Side-chain replacements in a minibinder against an amidohydrolase-related protein

The target is an amidohydrolase-related domain-containing protein from Emericella nidulans.

Target sequence: MAFTHVRPELWTELKPFIEAEMVPTGIRLVTDHFALLKGSSMLPCQGGGDGQEVDVSLQPGFQEIIELMRTGYFYVKISAPYRVSTQAPRYEDLRPLVRAFFDANPRQVVWGSDW

Starting minibinder sequence: ENSLVKLYKIMLKFFIDFRNGGISPEEAIRAFMEYLKDNSGEFDVTEEEIYEVIDEFRKMLRDQ

Computed backbone of the complex, before any changes:
């Protein structure tokens, strides 16, 4: 089951429902396009913090998505990087997100054909 | 609670019922759209947001 339009900040409120109501049913949920989490090139504060670097793990919804992946029923599809990064063709700023997804649960990462 | 989040939760409940109830994908989407016709005025959401939720439901039903 693929979600394409859910903004990352909504996962903060959806996570308890998913854990309580969806996971027990055994239904598997797939989010497209990095779950719409953004690379540093698209974050509002890229390079702008006083003495701080942009940290993709601080964006709204990041922690909730990671925790949902740990349930074993929530997948993130690595696809369509142009939707979440301006750094074509290598999309270097997405590497921290991919690493975080793999660190959370490598079995919950899906490679898409729209790379 | 955010009205869009409420709408997604309701959509997911319809999907659970579809999986349990043995109805067709076409019947499931019709039931959800009828619910929205009767109830969407109680949500503080845009028409675009409603269409996004419907589109997500159609995709979930197709993936079955």
């Amino acid at each position: 089951m693929a979600f394409t339009h859910v903004r990352p900040e909504l996962w903060t409120e959806l996570k308890p429902f998913i854990e309580a109501e969806m996971v027990p049913t055994g239904i598997r949920l797939v989010t497209d396009h990095f779950a719409l989490l953004k690379g540093s090139s698209m974050l509002p504060c890229q390079g702008g913090g006083d003495g701080q670097e942009v940290d993709v793990s601080l964006q709204p919804g990041f922690q909730e998505i990671i925790e949902l992946m740990r349930t074993g029923y929530f997948y993130v599809k690595i696809s369509a990087p142009y939707r979440v990064s301006t750094q074509a063709p290598r999309y270097e700023d997405l590497r921290p997100l991919v690493r975080a997804f793999f660190d959370a649960n490598p079995r919950q990462v899906v490679w898409g054909s729209d790379w | 609670e955010n009205s869009l989040v409420k709408l997604y939760k309701i959509m997911l409940k319809f999907f659970i019922d579809f999986r349990n109830g043995g109805i067709s994908p076409e019947e499931a989407i019709r039931a959800f759209m009828e619910y929205l016709k009767d109830n969407s005025g109680e949500f503080d959401v845009t028409e675009e947001e409603i269409y996004e939720v419907i589109d997500e439901f159609r995709k979930m039903l197709r993936d079955q």

All structures and binding effects described here come from computation, and none is an experimental observation.

1. The first round pairs K9R with R19W, both in the binder's first helix, and predicted binding is essentially unchanged. Lys9 lies against the target's Leu14 and Phe17, whereas arginine keeps only Phe17. Tryptophan at position 19 rests on target Ile27, as arginine did. The starting design remains the incumbent.

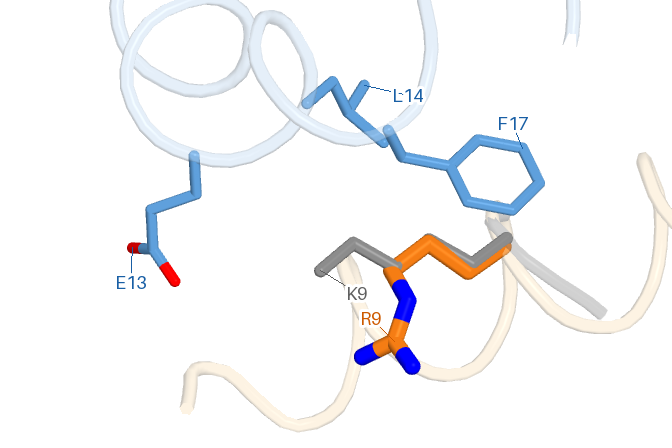
K9R beside target Glu13, Leu14 and Phe17, with the old side chain gray, the new one orange and target residues blue. Here and below, any dashes link polar atoms that lie close in one sampled model; the text counts only contacts that most of the models share.

2. E1Q, L12M, K13R and V52's introduction by E52V together raise predicted affinity, and the variant becomes the incumbent. Gln1 removes a negative charge near target Glu13. In the first helix, flexible Met12 keeps leucine's contacts with target Phe3, Phe17 and Met22 and also reaches Met1 and Ile18, while Arg13 stays on Phe17 and adds a salt bridge to Glu21. Val52, in the third helix, meets target His5 as glutamate did. Charge matching and fuller packing may both contribute.

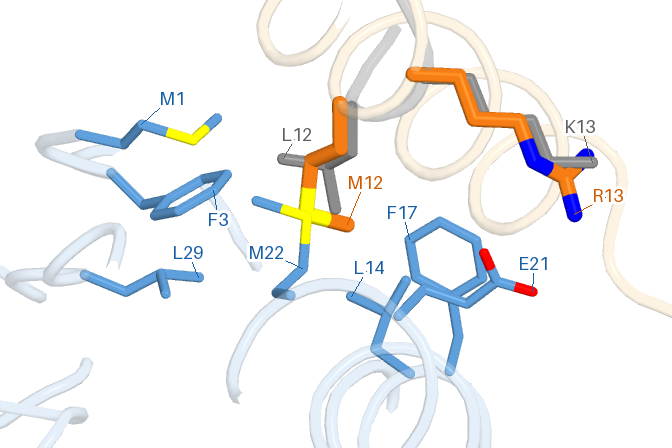
L12M and K13R among target Met1, Phe3, Phe17, Glu21 and Met22.

3. V5L is strongly disfavored by the calculation. Val5, early in the binder's first helix, nestles among target Leu10, Glu13 and Leu14. With leucine there, no reliable bound structure emerges, perhaps because the site cannot accommodate a longer side chain.

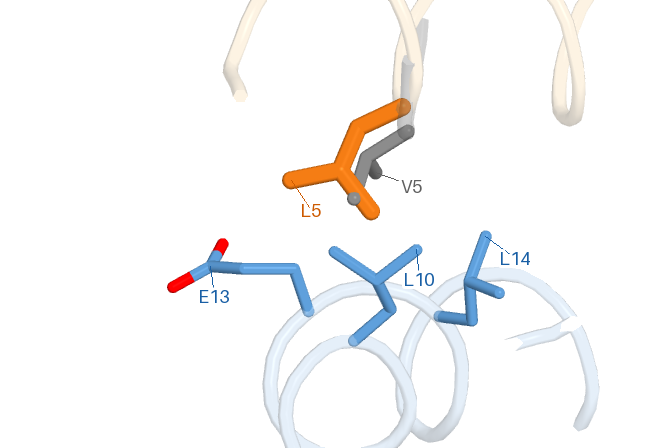
V5L with target Leu10, Glu13 and Leu14.

4. With V5A, predicted affinity stays about level, and the incumbent is retained. Alanine touches only target Glu13, and binder Arg19 loses a hydrogen bond to the backbone of target Thr25. However, binder Tyr8 picks up the two target leucines that valine covered, which may compensate.

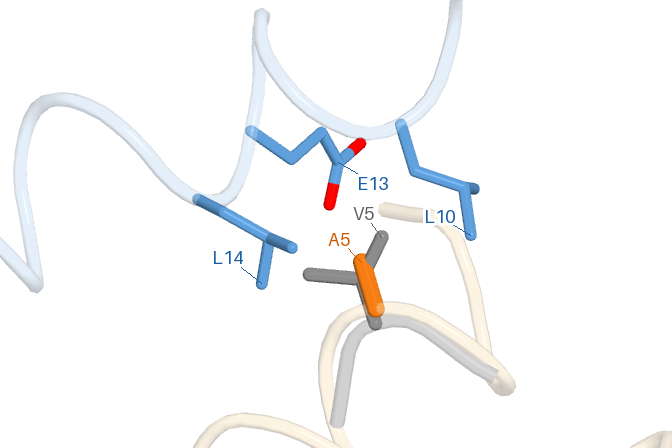
V5A with target Leu10, Glu13 and Leu14.

5. L4E and R13I, both in the first helix, are predicted to be harmless as a pair but bring no gain. Glu4 keeps leucine's contact with target Leu10 and forms a salt bridge with Arg7. Ile13 still meets target Phe17 but cannot pair with Glu21. One ion pair may simply offset the other, and neither replacement is kept.

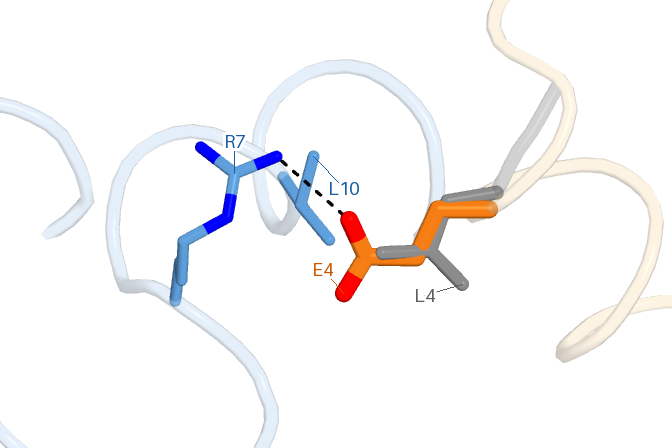
L4E near target Arg7 and Leu10.

6. The combination of L4I and I16V makes little difference to predicted binding and is set aside. Binder position 4 still touches target Leu10, and position 16, farther along the same helix, still touches Met22 and Thr25. Both sites appear to tolerate modest changes in aliphatic shape.

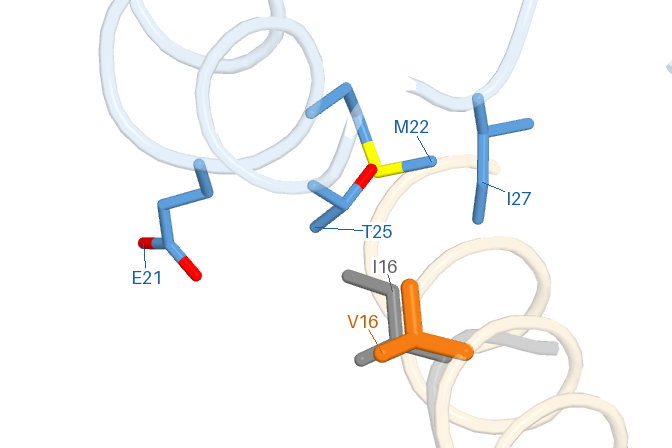
I16V facing target Glu21, Met22, Thr25 and Ile27.

7. Predicted affinity is lower when Y8T, K9V, E49Q and E56D are made together. Binder position 8 trades target Phe3 and Val6 for Leu14 and a hydrogen bond to His5. Val9 loses target Leu14, and binder Arg13 loses its salt bridge. In the third helix, Gln49 gives up a marginal contact with target Arg7, while Asp56 adds packing and hydrogen bonds along the stretch from Ala2 to His5. Extra contacts evidently do not guarantee a gain, and no single replacement can be blamed.

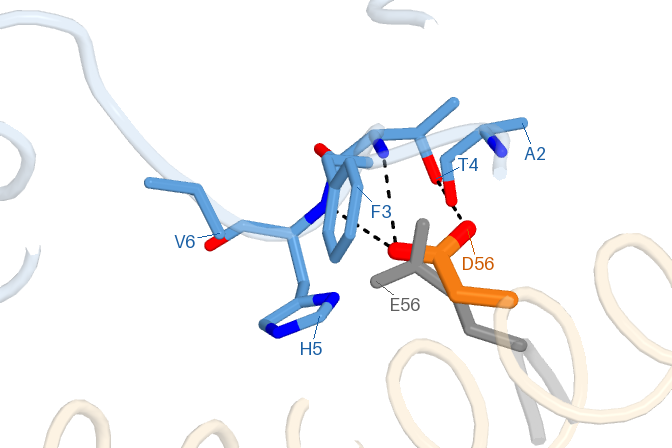
E56D alongside target residues Ala2 to Val6.

8. I16L leaves predicted binding much as it was and is not adopted. Leucine covers target Met22 and Thr25 as isoleucine does, although binder Arg19 loses its bond to the Thr25 backbone. Together with round 6, this suggests that branching matters little at position 16.

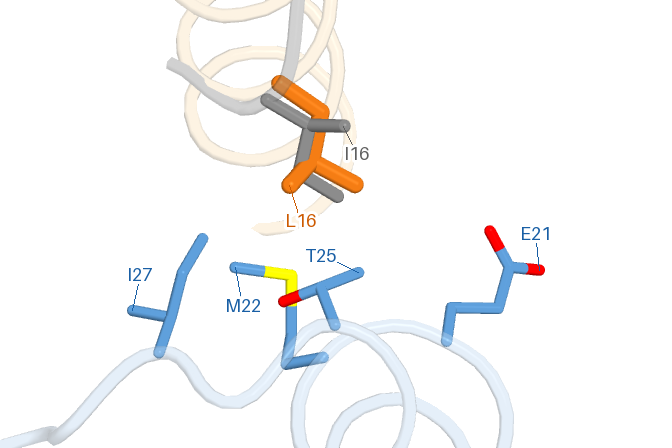
I16L facing target Glu21, Met22, Thr25 and Ile27.

9. The calculation is about neutral toward E56Q, so the incumbent stands. Binder Glu56 hydrogen-bonds to the backbone of target Thr4 and His5. Glutamine bonds instead to the backbone of Ala2 and Thr4 and leans on Phe3. In this design, a neutral polar side chain of equal length seems able to replace the charged one.

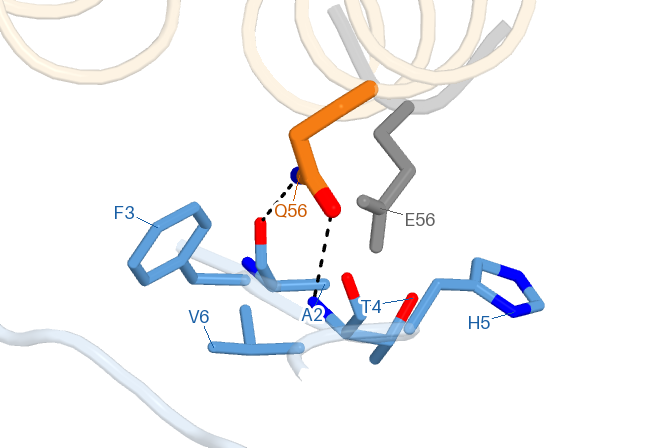
E56Q alongside target residues Ala2 to Val6.

10. Y8K improves predicted binding and gives a new incumbent. The binder's tyrosine lies against target Phe3 and Val6. Lysine keeps Val6 and hydrogen-bonds to Thr4 and the backbone of His5, while binder Glu56 also gains a bond to Thr4. Although some packing is lost elsewhere, a flexible hydrogen-bond donor appears to suit this stretch, with its accessible polar groups, better than an aromatic ring.

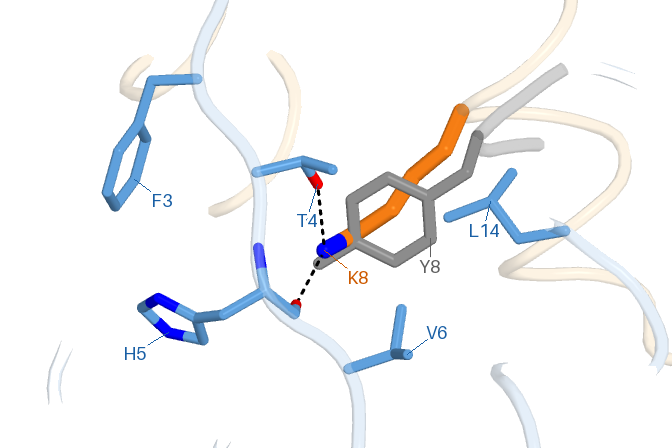
Y8K with target Phe3, Thr4, His5, Val6 and Leu14.

11. The next round combines Q1M, K8Y, M11F and K59R, and predicted affinity is much lower. Binder position 1 still only grazes target Glu13. Phe11 makes fresh contact with target Met1 and Phe3, and Arg59, in the third helix, bonds to Thr4. Tyr8 covers target Phe3, Val6 and Leu14, but lysine's hydrogen bonds disappear, as does the Thr4 bond from binder Glu56. Undoing round 10 probably explains part of the loss, though the other replacements may add to it.

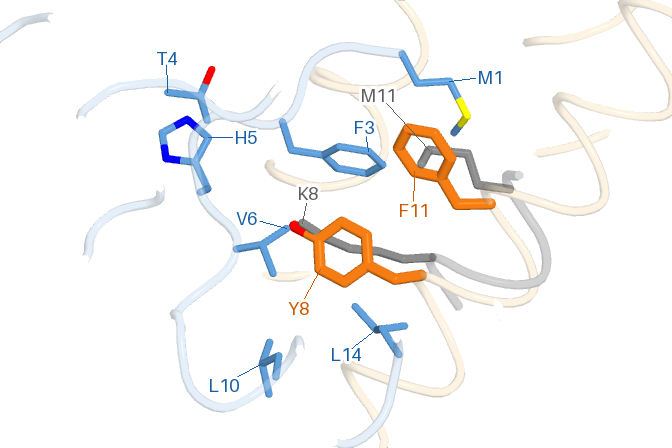
K8Y and M11F among target Met1, Phe3, Thr4, His5, Val6 and Leu14.

12. R19T with D63N is predicted to be helpful, and both are carried forward. Threonine touches target Ile27 as arginine did, and position 63, near the binder's C-terminus, has no lasting target contact in either form. Binder Ile16 loses target Met22. These contacts do not account for the improvement.

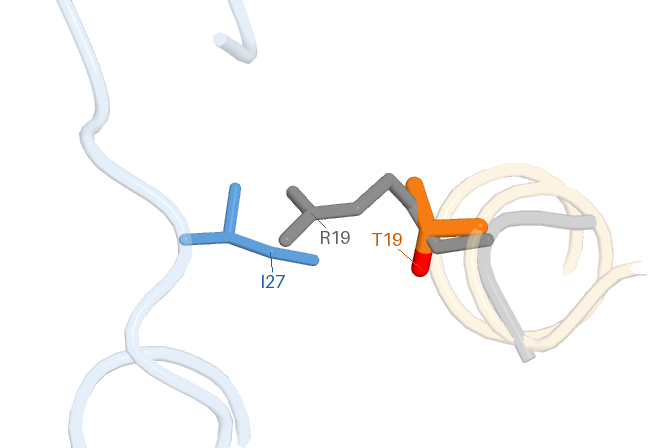
R19T next to target Ile27.

13. Predicted binding is sharply reduced by E56N. Like the binder's glutamate, asparagine touches and hydrogen-bonds to target Thr4, but it no longer packs against Phe3. Shorter reach may matter, since aspartate was also part of a disfavored variant while glutamine was tolerated. Those rounds used an earlier incumbent, however, and aspartate did reach Phe3, so the explanation is incomplete.

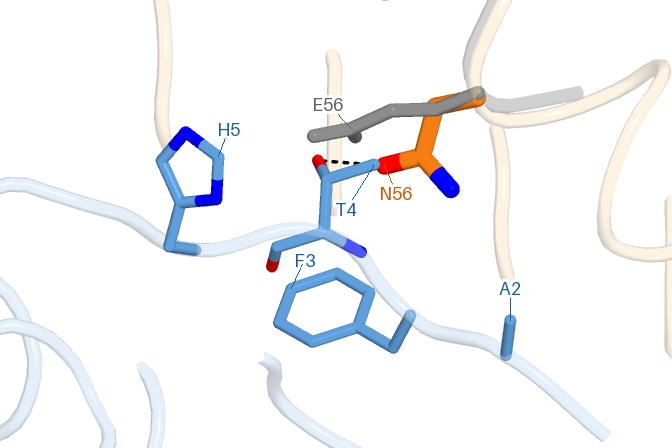
E56N alongside target Ala2, Phe3, Thr4 and His5.

14. N2G and K9Y together are predicted to be very harmful. In the incumbent, Asn2 of the binder's opening loop rests on target Leu10 and makes a backbone hydrogen bond to Glu13, while Lys9 lies across Leu14 and Phe17. The variant has no dependable docked arrangement. Glycine could loosen the loop, or tyrosine could crowd the target helix.

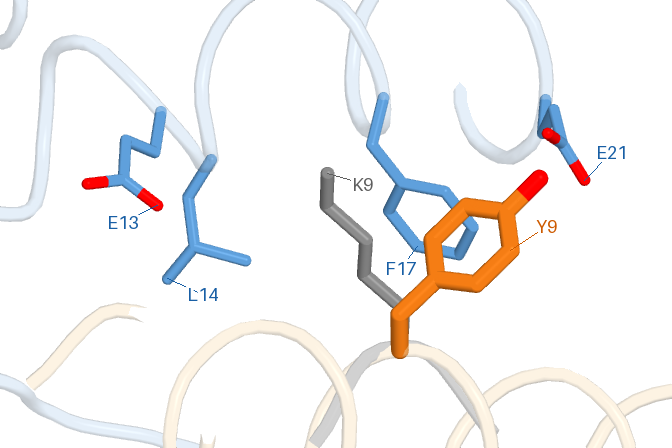
K9Y, laid onto the earlier design's pose, with target Glu13, Leu14, Phe17 and Glu21.

15. The calculation heavily disfavors K9E with K59R. The binder's Lys9 packs against target Leu14 and Phe17, and its Lys59 against Phe3, but the variant cannot be placed with confidence. Glu9 may be repelled by a target helix carrying Glu13 and Glu21. Yet Arg59 also appeared in round 11, so it remains under suspicion.

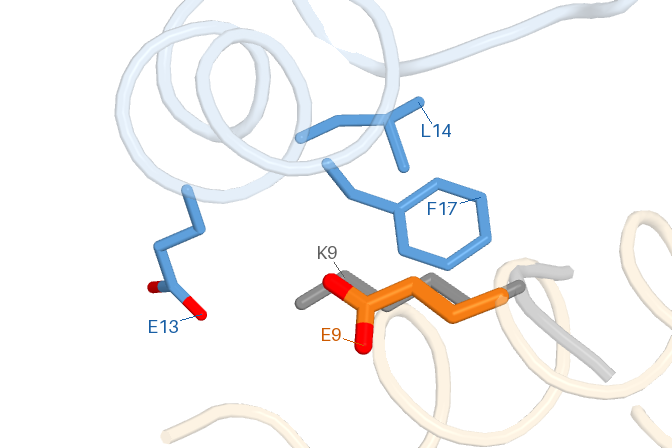
K9E near target Glu13, Leu14 and Phe17.

16. V5A, now made on the current incumbent, gives far lower predicted affinity. Alanine again keeps target Glu13 and loses Leu10 and Leu14, and binder positions 12, 19 and 56 each shed packing. In round 4, binder Tyr8 covered the exposed leucines, but Lys8 does not, and binder Leu4 picks up only Leu10. Tolerance of alanine may therefore have depended on its aromatic neighbor.

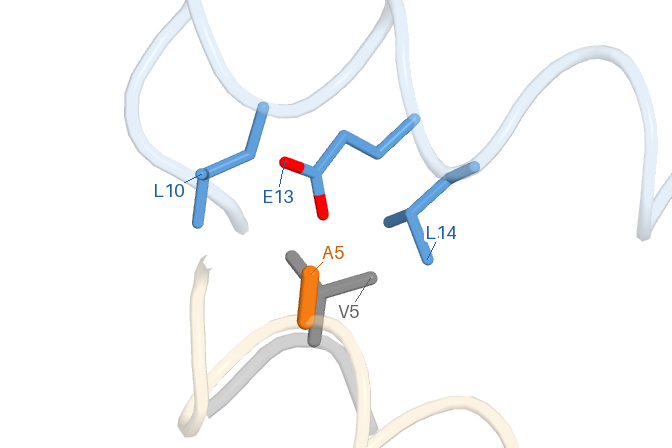
V5A with target Leu10, Glu13 and Leu14.

17. A large drop in predicted binding follows N2K and T19L. Binder Asn2 had engaged target Leu10 and Glu13, and Thr19 had touched Ile27, but the variant yields no trustworthy complex. Position 19 accepted bulkier residues in earlier designs, and Asn2 was also replaced in round 14. This points tentatively to position 2, although it is never varied alone.

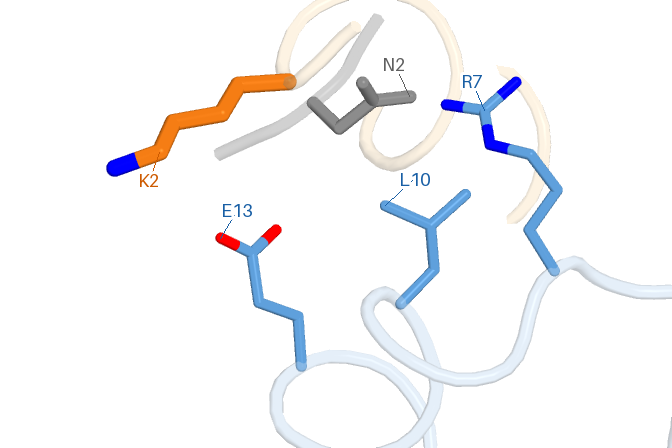
N2K near target Arg7, Leu10 and Glu13.

18. Predicted affinity is higher with N20K and V52E, and this variant becomes the incumbent. Binder position 20, in the first helix, makes no persistent target contact before or after. Val52 had lost touch with the target, and the restored glutamate only brushes His5. Charged residues may suit these peripheral sites, but the contacts offer no clear explanation.

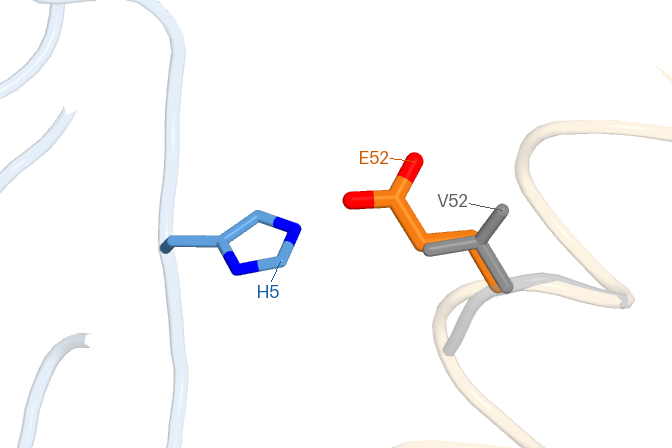
V52E near target His5.

The best design overall is that of round 18, which carries E1Q, Y8K, L12M, K13R, R19T, N20K and D63N. Its predicted binding is far better than that of the start, and its interface is modelled with confidence.

Final sequence: QNSLVKLKKIMMRFFIDFTKGGISPEEAIRAFMEYLKDNSGEFDVTEEEIYEVIDEFRKMLRNQ

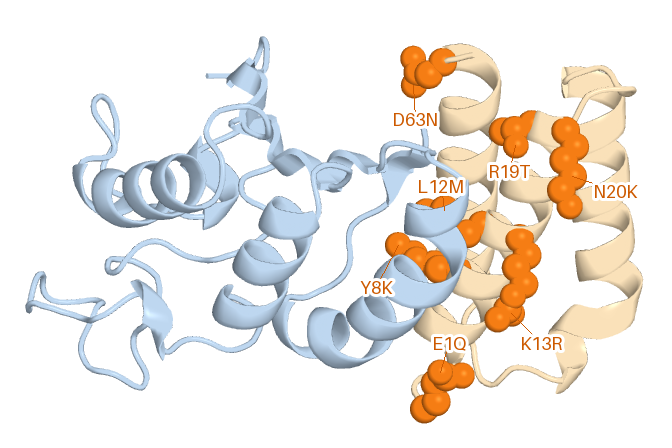
The final complex, with the target pale blue, the binder pale orange and side chains that differ from the start as orange spheres.

The predictions favor a binder that combines nonpolar packing with a few well-placed polar groups. Against the target helix bearing Leu10, Leu14 and Phe17, they favor a compact valine at binder position 5, supported by Asn2 and a long, basic residue at 9. Methionine at 12 spans target Phe17, Met22 and the N-terminal strand, and arginine at 13 pairs with Glu21, though both arrived with other replacements. Phe15 and a medium aliphatic residue at 16 cover the region around target Ile27. Along the target's N-terminal segment, the calculation favors hydrogen bonding to Thr4 and His5 from Lys8 and Glu56, with binder Lys59 and Met60 against Phe3.

The predictions argue against leucine at binder position 5, alanine there in the later design, a return to tyrosine at 8, and asparagine at 56. Replacing Asn2, putting tyrosine or glutamate at 9, and putting arginine at 59 also look risky, but that evidence comes only from combinations.